A phenylalanine partway along a helical stretch of the Culicoides protein CSON001848 stood out at the target site, its aromatic ring set among leucines, valines and charged side chains. A 92-residue minibinder was mutated against this target, with each variant built from the running best. All structures and binding effects here were predicted by a model, and experiments might show something different.

Target sequence: MENNENTSSPLNTKSAVKEQLKKFYFTEKDRLDSFKHWPFDDKSPCNIAKMAEAGFFWCGNEREIDSAACFLCNKHLDGWEEEDDPWLEHSKHAPQCLFAKTGKPEGELTVEEILNIFETMLKNFVERKFTGEKMLVKKMVEQKRKELTKSMFR

Starting binder sequence: MRRDEDKLESDEEKELKARVRRLKDDLKDESKLVYELFIEKAEELFSKDDDDPDGRDRKELLERFRKRWLKLFGDYREDYPHEAVELEELPP

A model of the two together, with the target as the first chain:
Amino acid sequence: MENNENTSSPLNTKSAVKEQLKKFYFTEKDRLDSFKHWPFDDKSPCNIAKMAEAGFFWCGNEREIDSAACFLCNKHLDGWEEEDDPWLEHSKHAPQCLFAKTGKPEGELTVEEILNIFETMLKNFVERKFTGEKMLVKKMVEQKRKELTKSMFR
Amino acid sequence: MRRDEDKLESDEEKELKARVRRLKDDLKDESKLVYELFIEKAEELFSKDDDDPDGRDRKELLERFRKRWLKLFGDYREDYPHEAVELEELPP
Repeated sequence: MENNENTSSPLNTKSAVKEQLKKFYFTEKDRLDSFKHWPFDDKSPCNIAKMAEAGFFWCGNEREIDSAACFLCNKHLDGWEEEDDPWLEHSKHAPQCLFAKTGKPEGELTVEEILNIFETMLKNFVERKFTGEKMLVKKMVEQKRKELTKSMFR
Repeated sequence: MRRDEDKLESDEEKELKARVRRLKDDLKDESKLVYELFIEKAEELFSKDDDDPDGRDRKELLERFRKRWLKLFGDYREDYPHEAVELEELPP
């Protein structure tokens, strides 16, 4: 008989949510750790450290080794060139991104900027977590409405 | 008995309502955990600087974030526990 029920429920739940939050890459360290393979070294302006600082996490694979995305706005960028500046590319391609607008590392963010980012991250978390369920519920409501409409018109 | 079908609510309609209720309950429970984890991350960012020149204030962050959290879920006031007073009394 193994473990199971003796795990503290609040501790296990909090740990599970914490693991899910790591996949949102909202800290610079989480983004830095995501870069398993990146084609540019420390000499490049778009090195791993600068990419993570500018809000990017690595979402590539063996075929698309330079695919990266923003933790906040989810803008995906590839086709990086050695001389690219991650902050410039971020703001150029996603001018509405709250993090790109700050243009600064997480440690330099003001209270107001942090509050705006956390609120957006919370909205992203809720939406991602429940998007599938919301779509299912919406479909069931629409189907029921169609059934009621047919009954009324015969 | 046809109108009794409308009044009876179909099995699909009952299932839909149950799923919506479960989604609301799950959202409420998980969002409290997410709130706590965001506060931990914010404290990590602020604790790195005893004399931060931009004047960051953990107490201010917690209070402003709590207000935005309540506003974000405030449309579900009966879904958000009245123990929101306890959130106001949380230590820094």

## Variant 1: P92M

P92M, at the binder's C-terminus, left predicted binding about the same. The starting design had no reliable placement on the target, and exchanging rigid proline for flexible methionine did not supply one. The mutation was dropped.

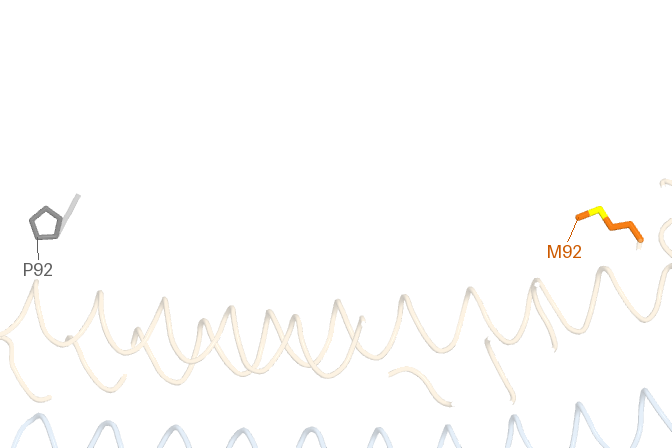
P92M with the old binder overlaid on the new pose, the old side chain gray and the new orange; target residues, blue in close-ups, were too distant to draw. In every panel, a dashed line is a polar contact in that particular model; some don't hold up in repeat predictions, and the text doesn't count them.

## Variant 2: L33D

L33D, in the first helix, also made no appreciable difference to predicted affinity and was set aside. Neither version docked convincingly, so the comparison said little about whether this position suited a hydrophobic or an acidic residue.

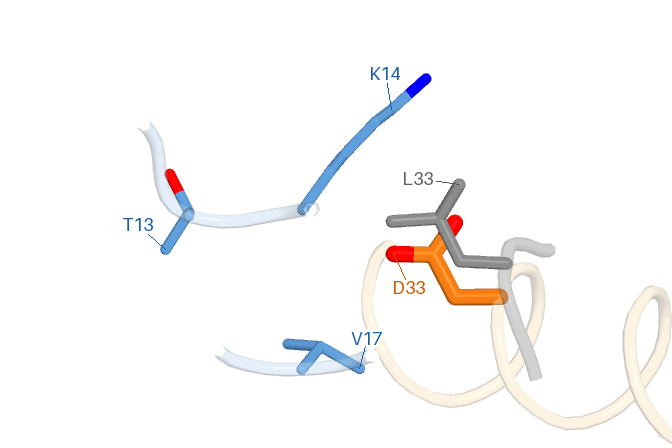
L33D with target Thr13, Lys14 and Val17.

## Variant 3: V34A, R68F, P92M

Together, V34A, R68F and P92M were predicted to strengthen binding, and this variant became the running best. A defined pose emerged, with Ala34 of the first helix against target Phe125 and Phe68 of the second against target Glu119. Alanine may have let the helix approach the aromatic ring, while phenylalanine could cover the glutamate's carbon chain. Met92 made no lasting contact, which pointed toward the helix mutations, although neither was tested alone.

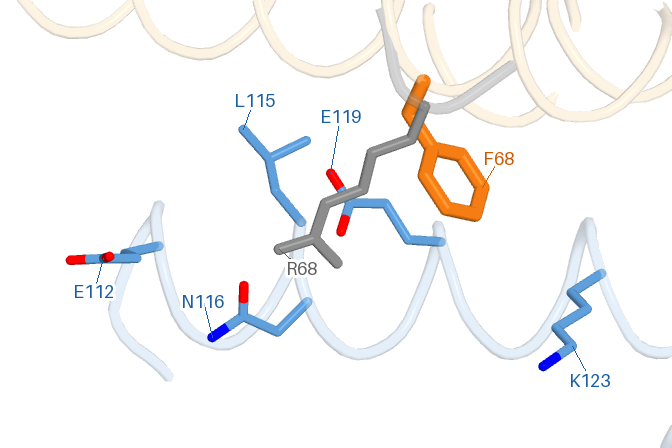
R68F with target Glu112, Leu115, Asn116, Glu119 and Lys123.

## Variant 4: D49N

Predicted affinity increased with D49N, in the loop between the helices, and the mutation was kept. Asp49 had only grazed target Val111, whereas Asn49 hydrogen-bonded to the backbone of target Leu109. Unlike charged aspartate, asparagine can donate a hydrogen bond, which plausibly explained the gain. Elsewhere, binder Glu12 gained a salt bridge to target Lys144, and binder Glu86 lost its bridge to Arg145.

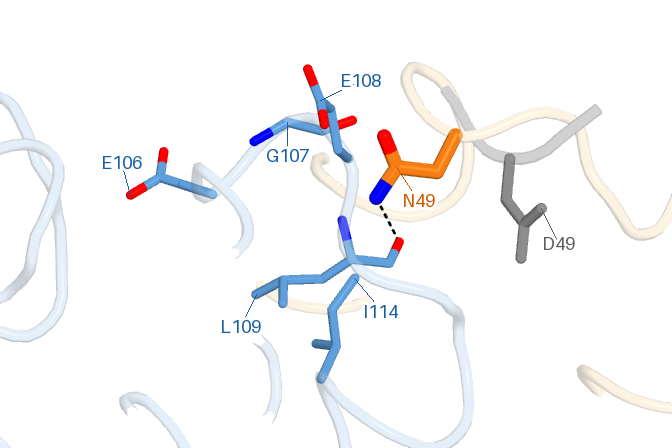
D49N with the old binder overlaid on the new pose, near target Glu106, Gly107, Glu108 and Leu109.

## Variant 5: A42M

The modelled interaction got stronger with A42M, in the first helix, giving a new running best. Alanine had reached only target Phe118, while methionine also touched Ile114 and Leu115. Its longer, flexible side chain probably filled empty space over this hydrophobic patch. Binder Leu45 and Arg64 also settled against the patch.

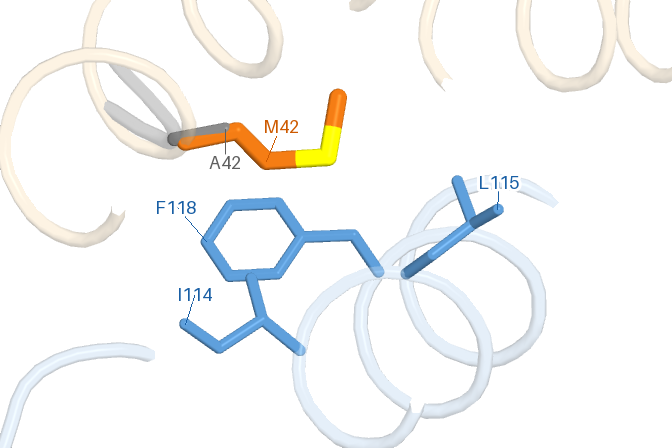
A42M with target Ile114, Leu115 and Phe118.

## Variant 6: E9V, L27V, F38L

The variant combining E9V, L27V and F38L, all in the first helix, was predicted to bind more tightly, and all three were carried forward. Position 9 had no stable target contact before or after. Val27 stayed against target Lys129 but traded Phe130 for Glu133. Leu38 retained target Phe26, Phe118 and Leu122 while giving up Leu21 and Met121.

Binder Leu16 also met target Val141, and binder Glu15 formed a salt bridge with Lys144. Smaller side chains may have let the helix seat differently, but no single mutation could be credited.

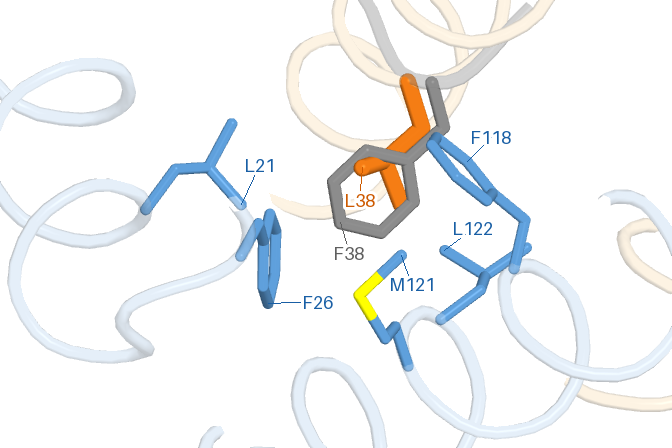
F38L with target Leu21, Phe26, Phe118, Met121 and Leu122.

## Variant 7: L23Q, L38F, D52N

Predicted affinity decreased sharply with L23Q, L38F and D52N, and the set was discarded. In the first helix, Leu23 had rested on target Glu133 and Leu136, but glutamine merely brushed Glu133. Phe38 spread across a wider hydrophobic surface, loop position 52 remained unengaged, and the pose moved. Earlier docked designs had accommodated Phe38, so the polar residue at 23 was a reasonable but unproven suspect.

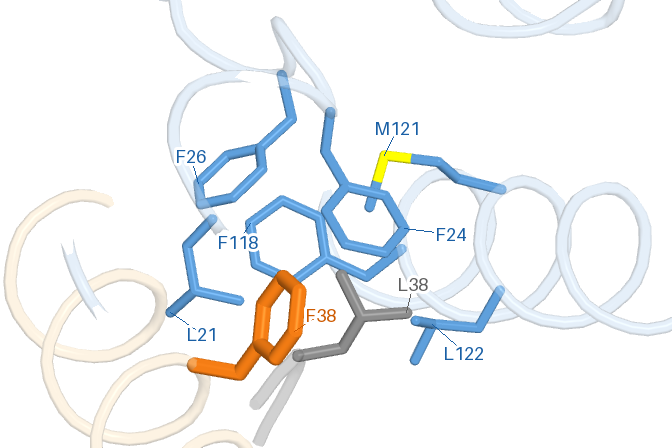
L38F with target Leu21, Phe24, Phe26, Phe118, Met121 and Leu122.

## Variant 8: L23R

L23R was predicted to weaken binding, so leucine stayed. Arginine still lay against target Glu133 and Leu136 and even added a salt bridge to Glu133. The cost of stripping water from a charged group may have outweighed that bridge, and a preference for a nonpolar residue would fit the glutamine variant too. Binder Glu12 and Glu15 also lost contacts around target Lys144.

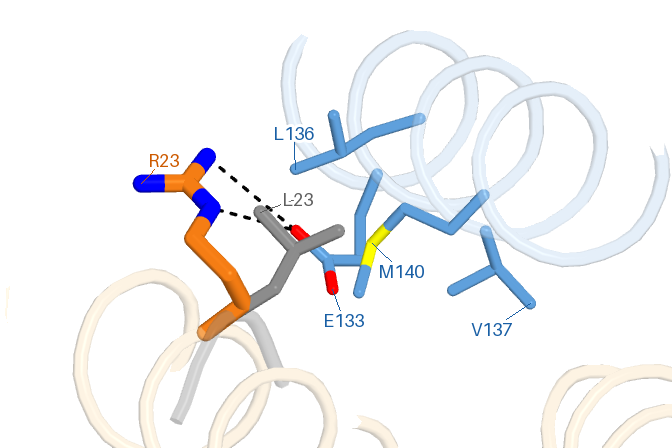
L23R with target Glu133, Leu136, Val137 and Met140.

## Variant 9: L61A

The modelled interaction held about steady with L61A, in the second helix, and the running best stood. Alanine kept leucine's contact with target Leu115 but no longer reached Val111. Binder Asp57 came against Val111 instead, perhaps compensating.

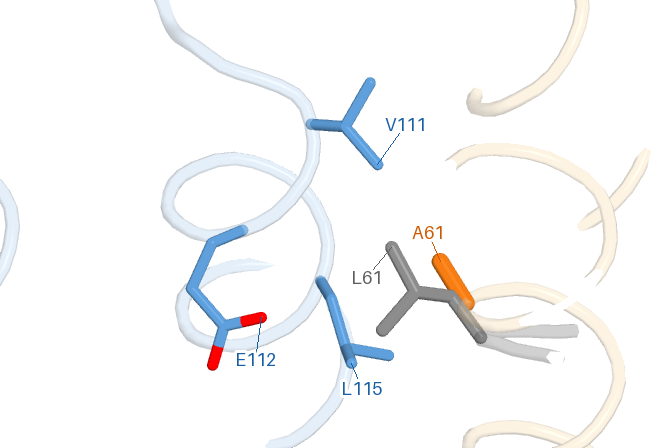
L61A with target Val111, Glu112 and Leu115.

## Variant 10: E83D

E83D, in the binder's tail, scarcely changed predicted affinity and was not kept. Glu83 had only skimmed target Lys134, and the shorter aspartate made no persistent contact. There was apparently little to lose.

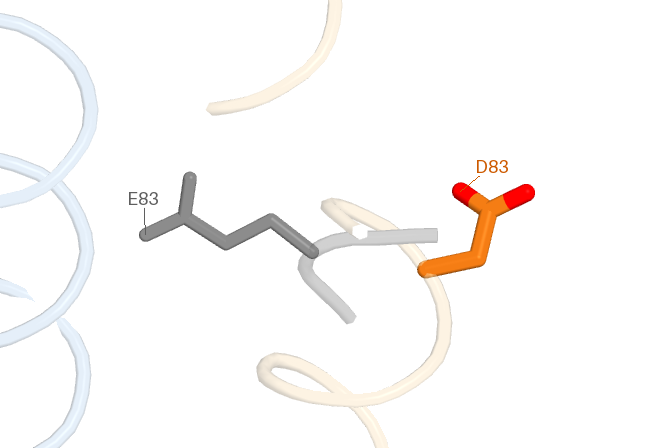
E83D with the old binder overlaid on the new pose and no target residue near enough to draw.

## Variant 11: S31Q, L45V, L61K

S31Q, L45V and L61K were together predicted to weaken binding greatly and were rejected. The binder no longer had a dependable pose. Among these helix residues, Ser31 had lightly touched target Phe125, Val126 and Lys129. Leu45 had covered target Glu106, Ile114 and Phe118, and Leu61 had covered Val111 and Leu115. Crowding at 31, a shorter and less helix-friendly residue at 45, or a charge facing hydrophobic surface at 61 could each have contributed.

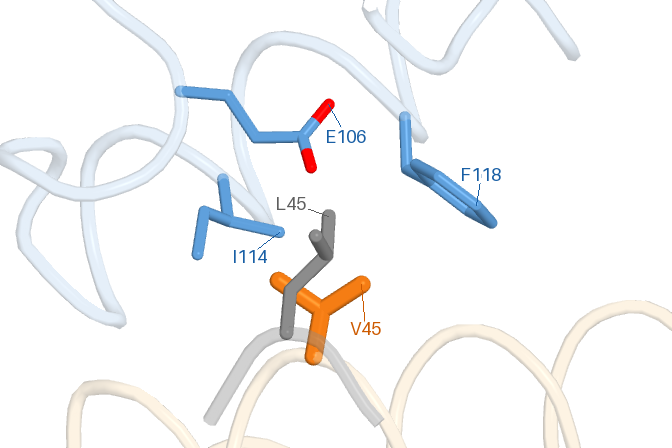
L45V with target Glu106, Ile114 and Phe118.

## Variant 12: L90V

With the tail mutation L90V, predicted binding was essentially unchanged, and leucine was retained. Valine replaced a glancing contact with target Met152 by resting on Leu148 and Thr149, but the closer fit brought no evident benefit.

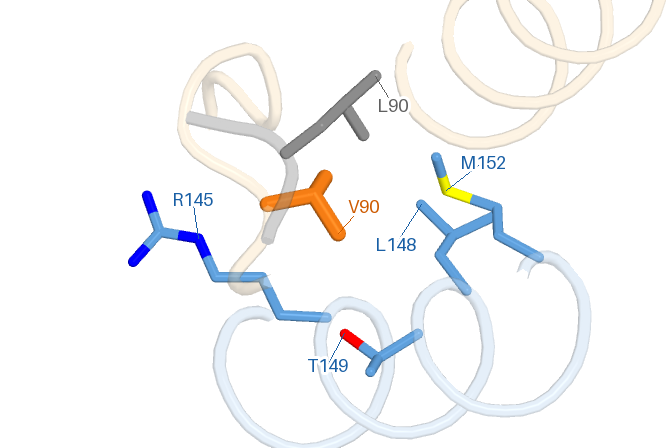
L90V with target Arg145, Leu148, Thr149 and Met152.

## Variant 13: P91L

P91L, also in the tail, left predicted affinity about level and was not adopted. Proline had lain against target Phe153, while leucine found no steady partner. The binder's Glu12 and Glu15 contacts lost with L23R disappeared here too, suggesting that their loss alone did not explain that earlier result.

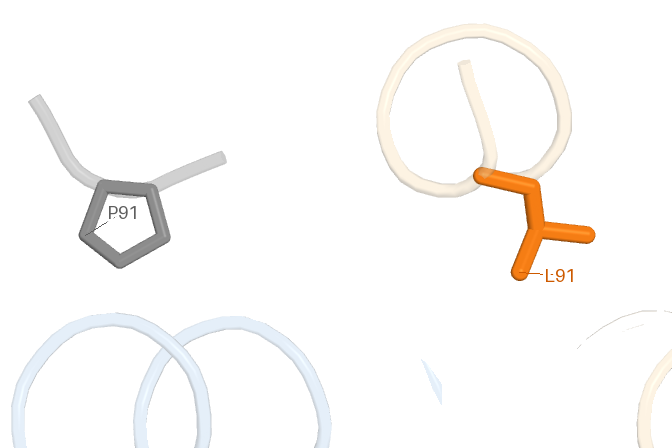
P91L with the old binder overlaid on the new pose and no target residue within drawing range.

## Variant 14: D50H

The loop variant D50H was predicted to bind about as tightly as the running best, which remained in place. Asp50 had made no stable contact, whereas histidine hydrogen-bonded to the backbone of target Leu109 and Val111 and leaned on Thr110 and Val111. Binder Met42 lost touch with target Leu115, a possible offset, but the contacts did not clearly explain the outcome.

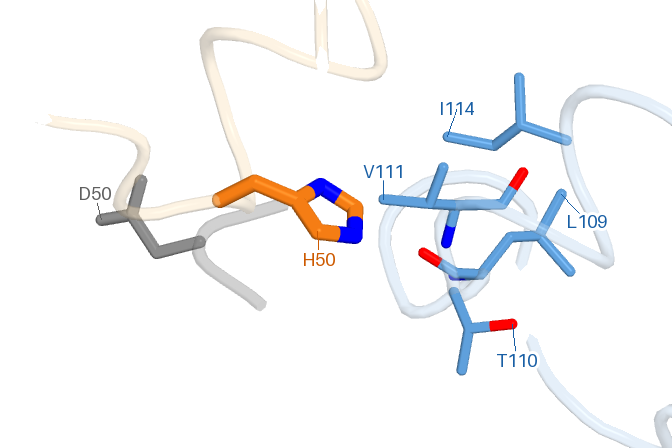
D50H with target Leu109, Thr110, Val111 and Ile114.

## Variant 15: M92F

M92F had little effect on the modelled interaction and was left out. Methionine had grazed target Arg145, and phenylalanine instead rested on Leu148. A contact at a presumably mobile chain end may have been worth little.

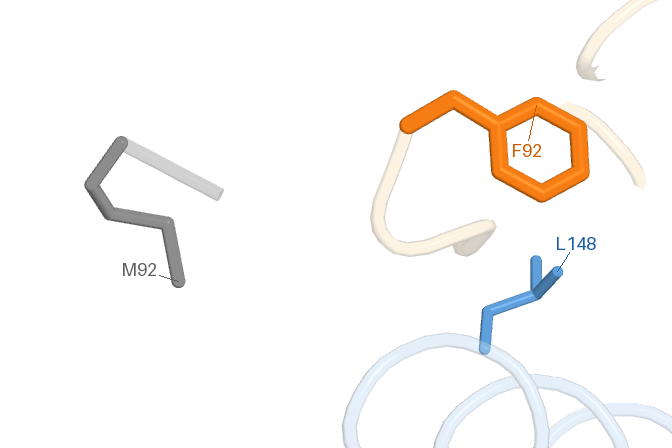
M92F with the old binder overlaid on the new pose, beside target Leu148.

## Variant 16: S31K, A34S, R77A

The modelled interaction got much weaker with S31K, A34S and R77A, and none was kept. Lys31 lost serine's light contacts, and Ser34 left target Phe125, only just reaching Val17. In the second helix, Ala77 gave up arginine's contact with target Phe130 and its salt bridge to Glu133. The binder shifted, possibly because both helices lost their footing, though the individual effects could not be separated.

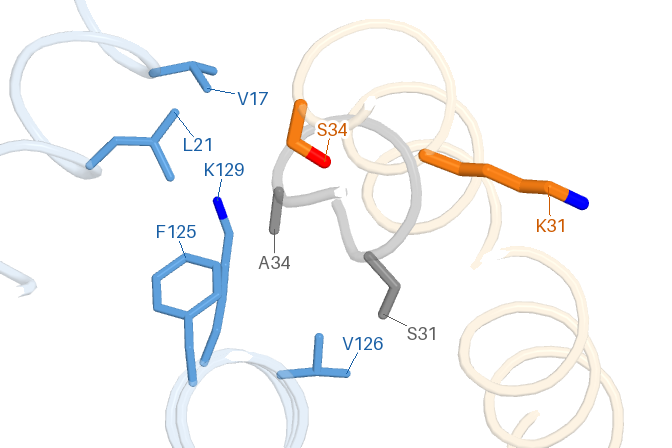
A34S and S31K with target Val17, Leu21, Phe125, Val126 and Lys129.

## The overall best design

Variant 6 was the overall best, carrying E9V, L27V, V34A, F38L, A42M, D49N, R68F and P92M. It was predicted to bind far more tightly than the starting design, with a confidently modelled interface.

Final binder sequence: MRRDEDKLVSDEEKELKARVRRLKDDVKDESKLAYELLIEKMEELFSKNDDDPDGRDRKELLERFRKFWLKLFGDYREDYPHEAVELEELPM

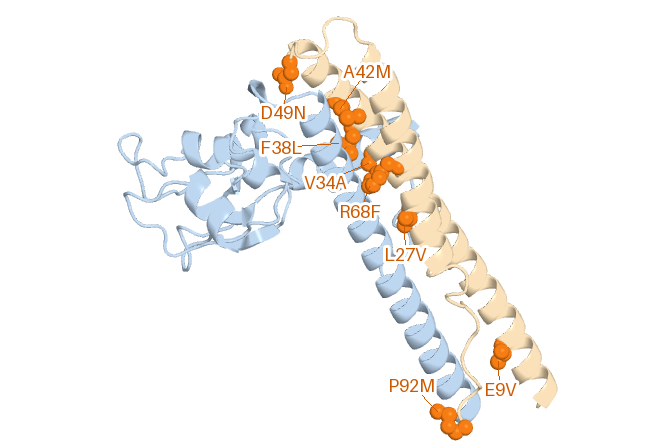
The final complex, with the target pale blue, the binder pale orange and side chains that differ from the start as orange spheres.

The predictions favored hydrophobic side chains over the target strip from Val111 to Leu122, supplied by binder Leu38, Met42, Leu45, Phe46 and Phe65. Single mutations gave the clearest support for a long nonpolar residue at binder position 42, a hydrogen-bonding amide at 49, and leucine over arginine at 23. Combined mutations more tentatively supported small residues at 31 and 34 near target Phe125, an aromatic ring at 68, and arginine at 77 opposite target Glu133.

The predictions argued against polar or charged replacements for binder Leu23, and against enlarging position 31 while disturbing other helix contacts. Extra contacts from the binder's tail brought no clear predicted gain.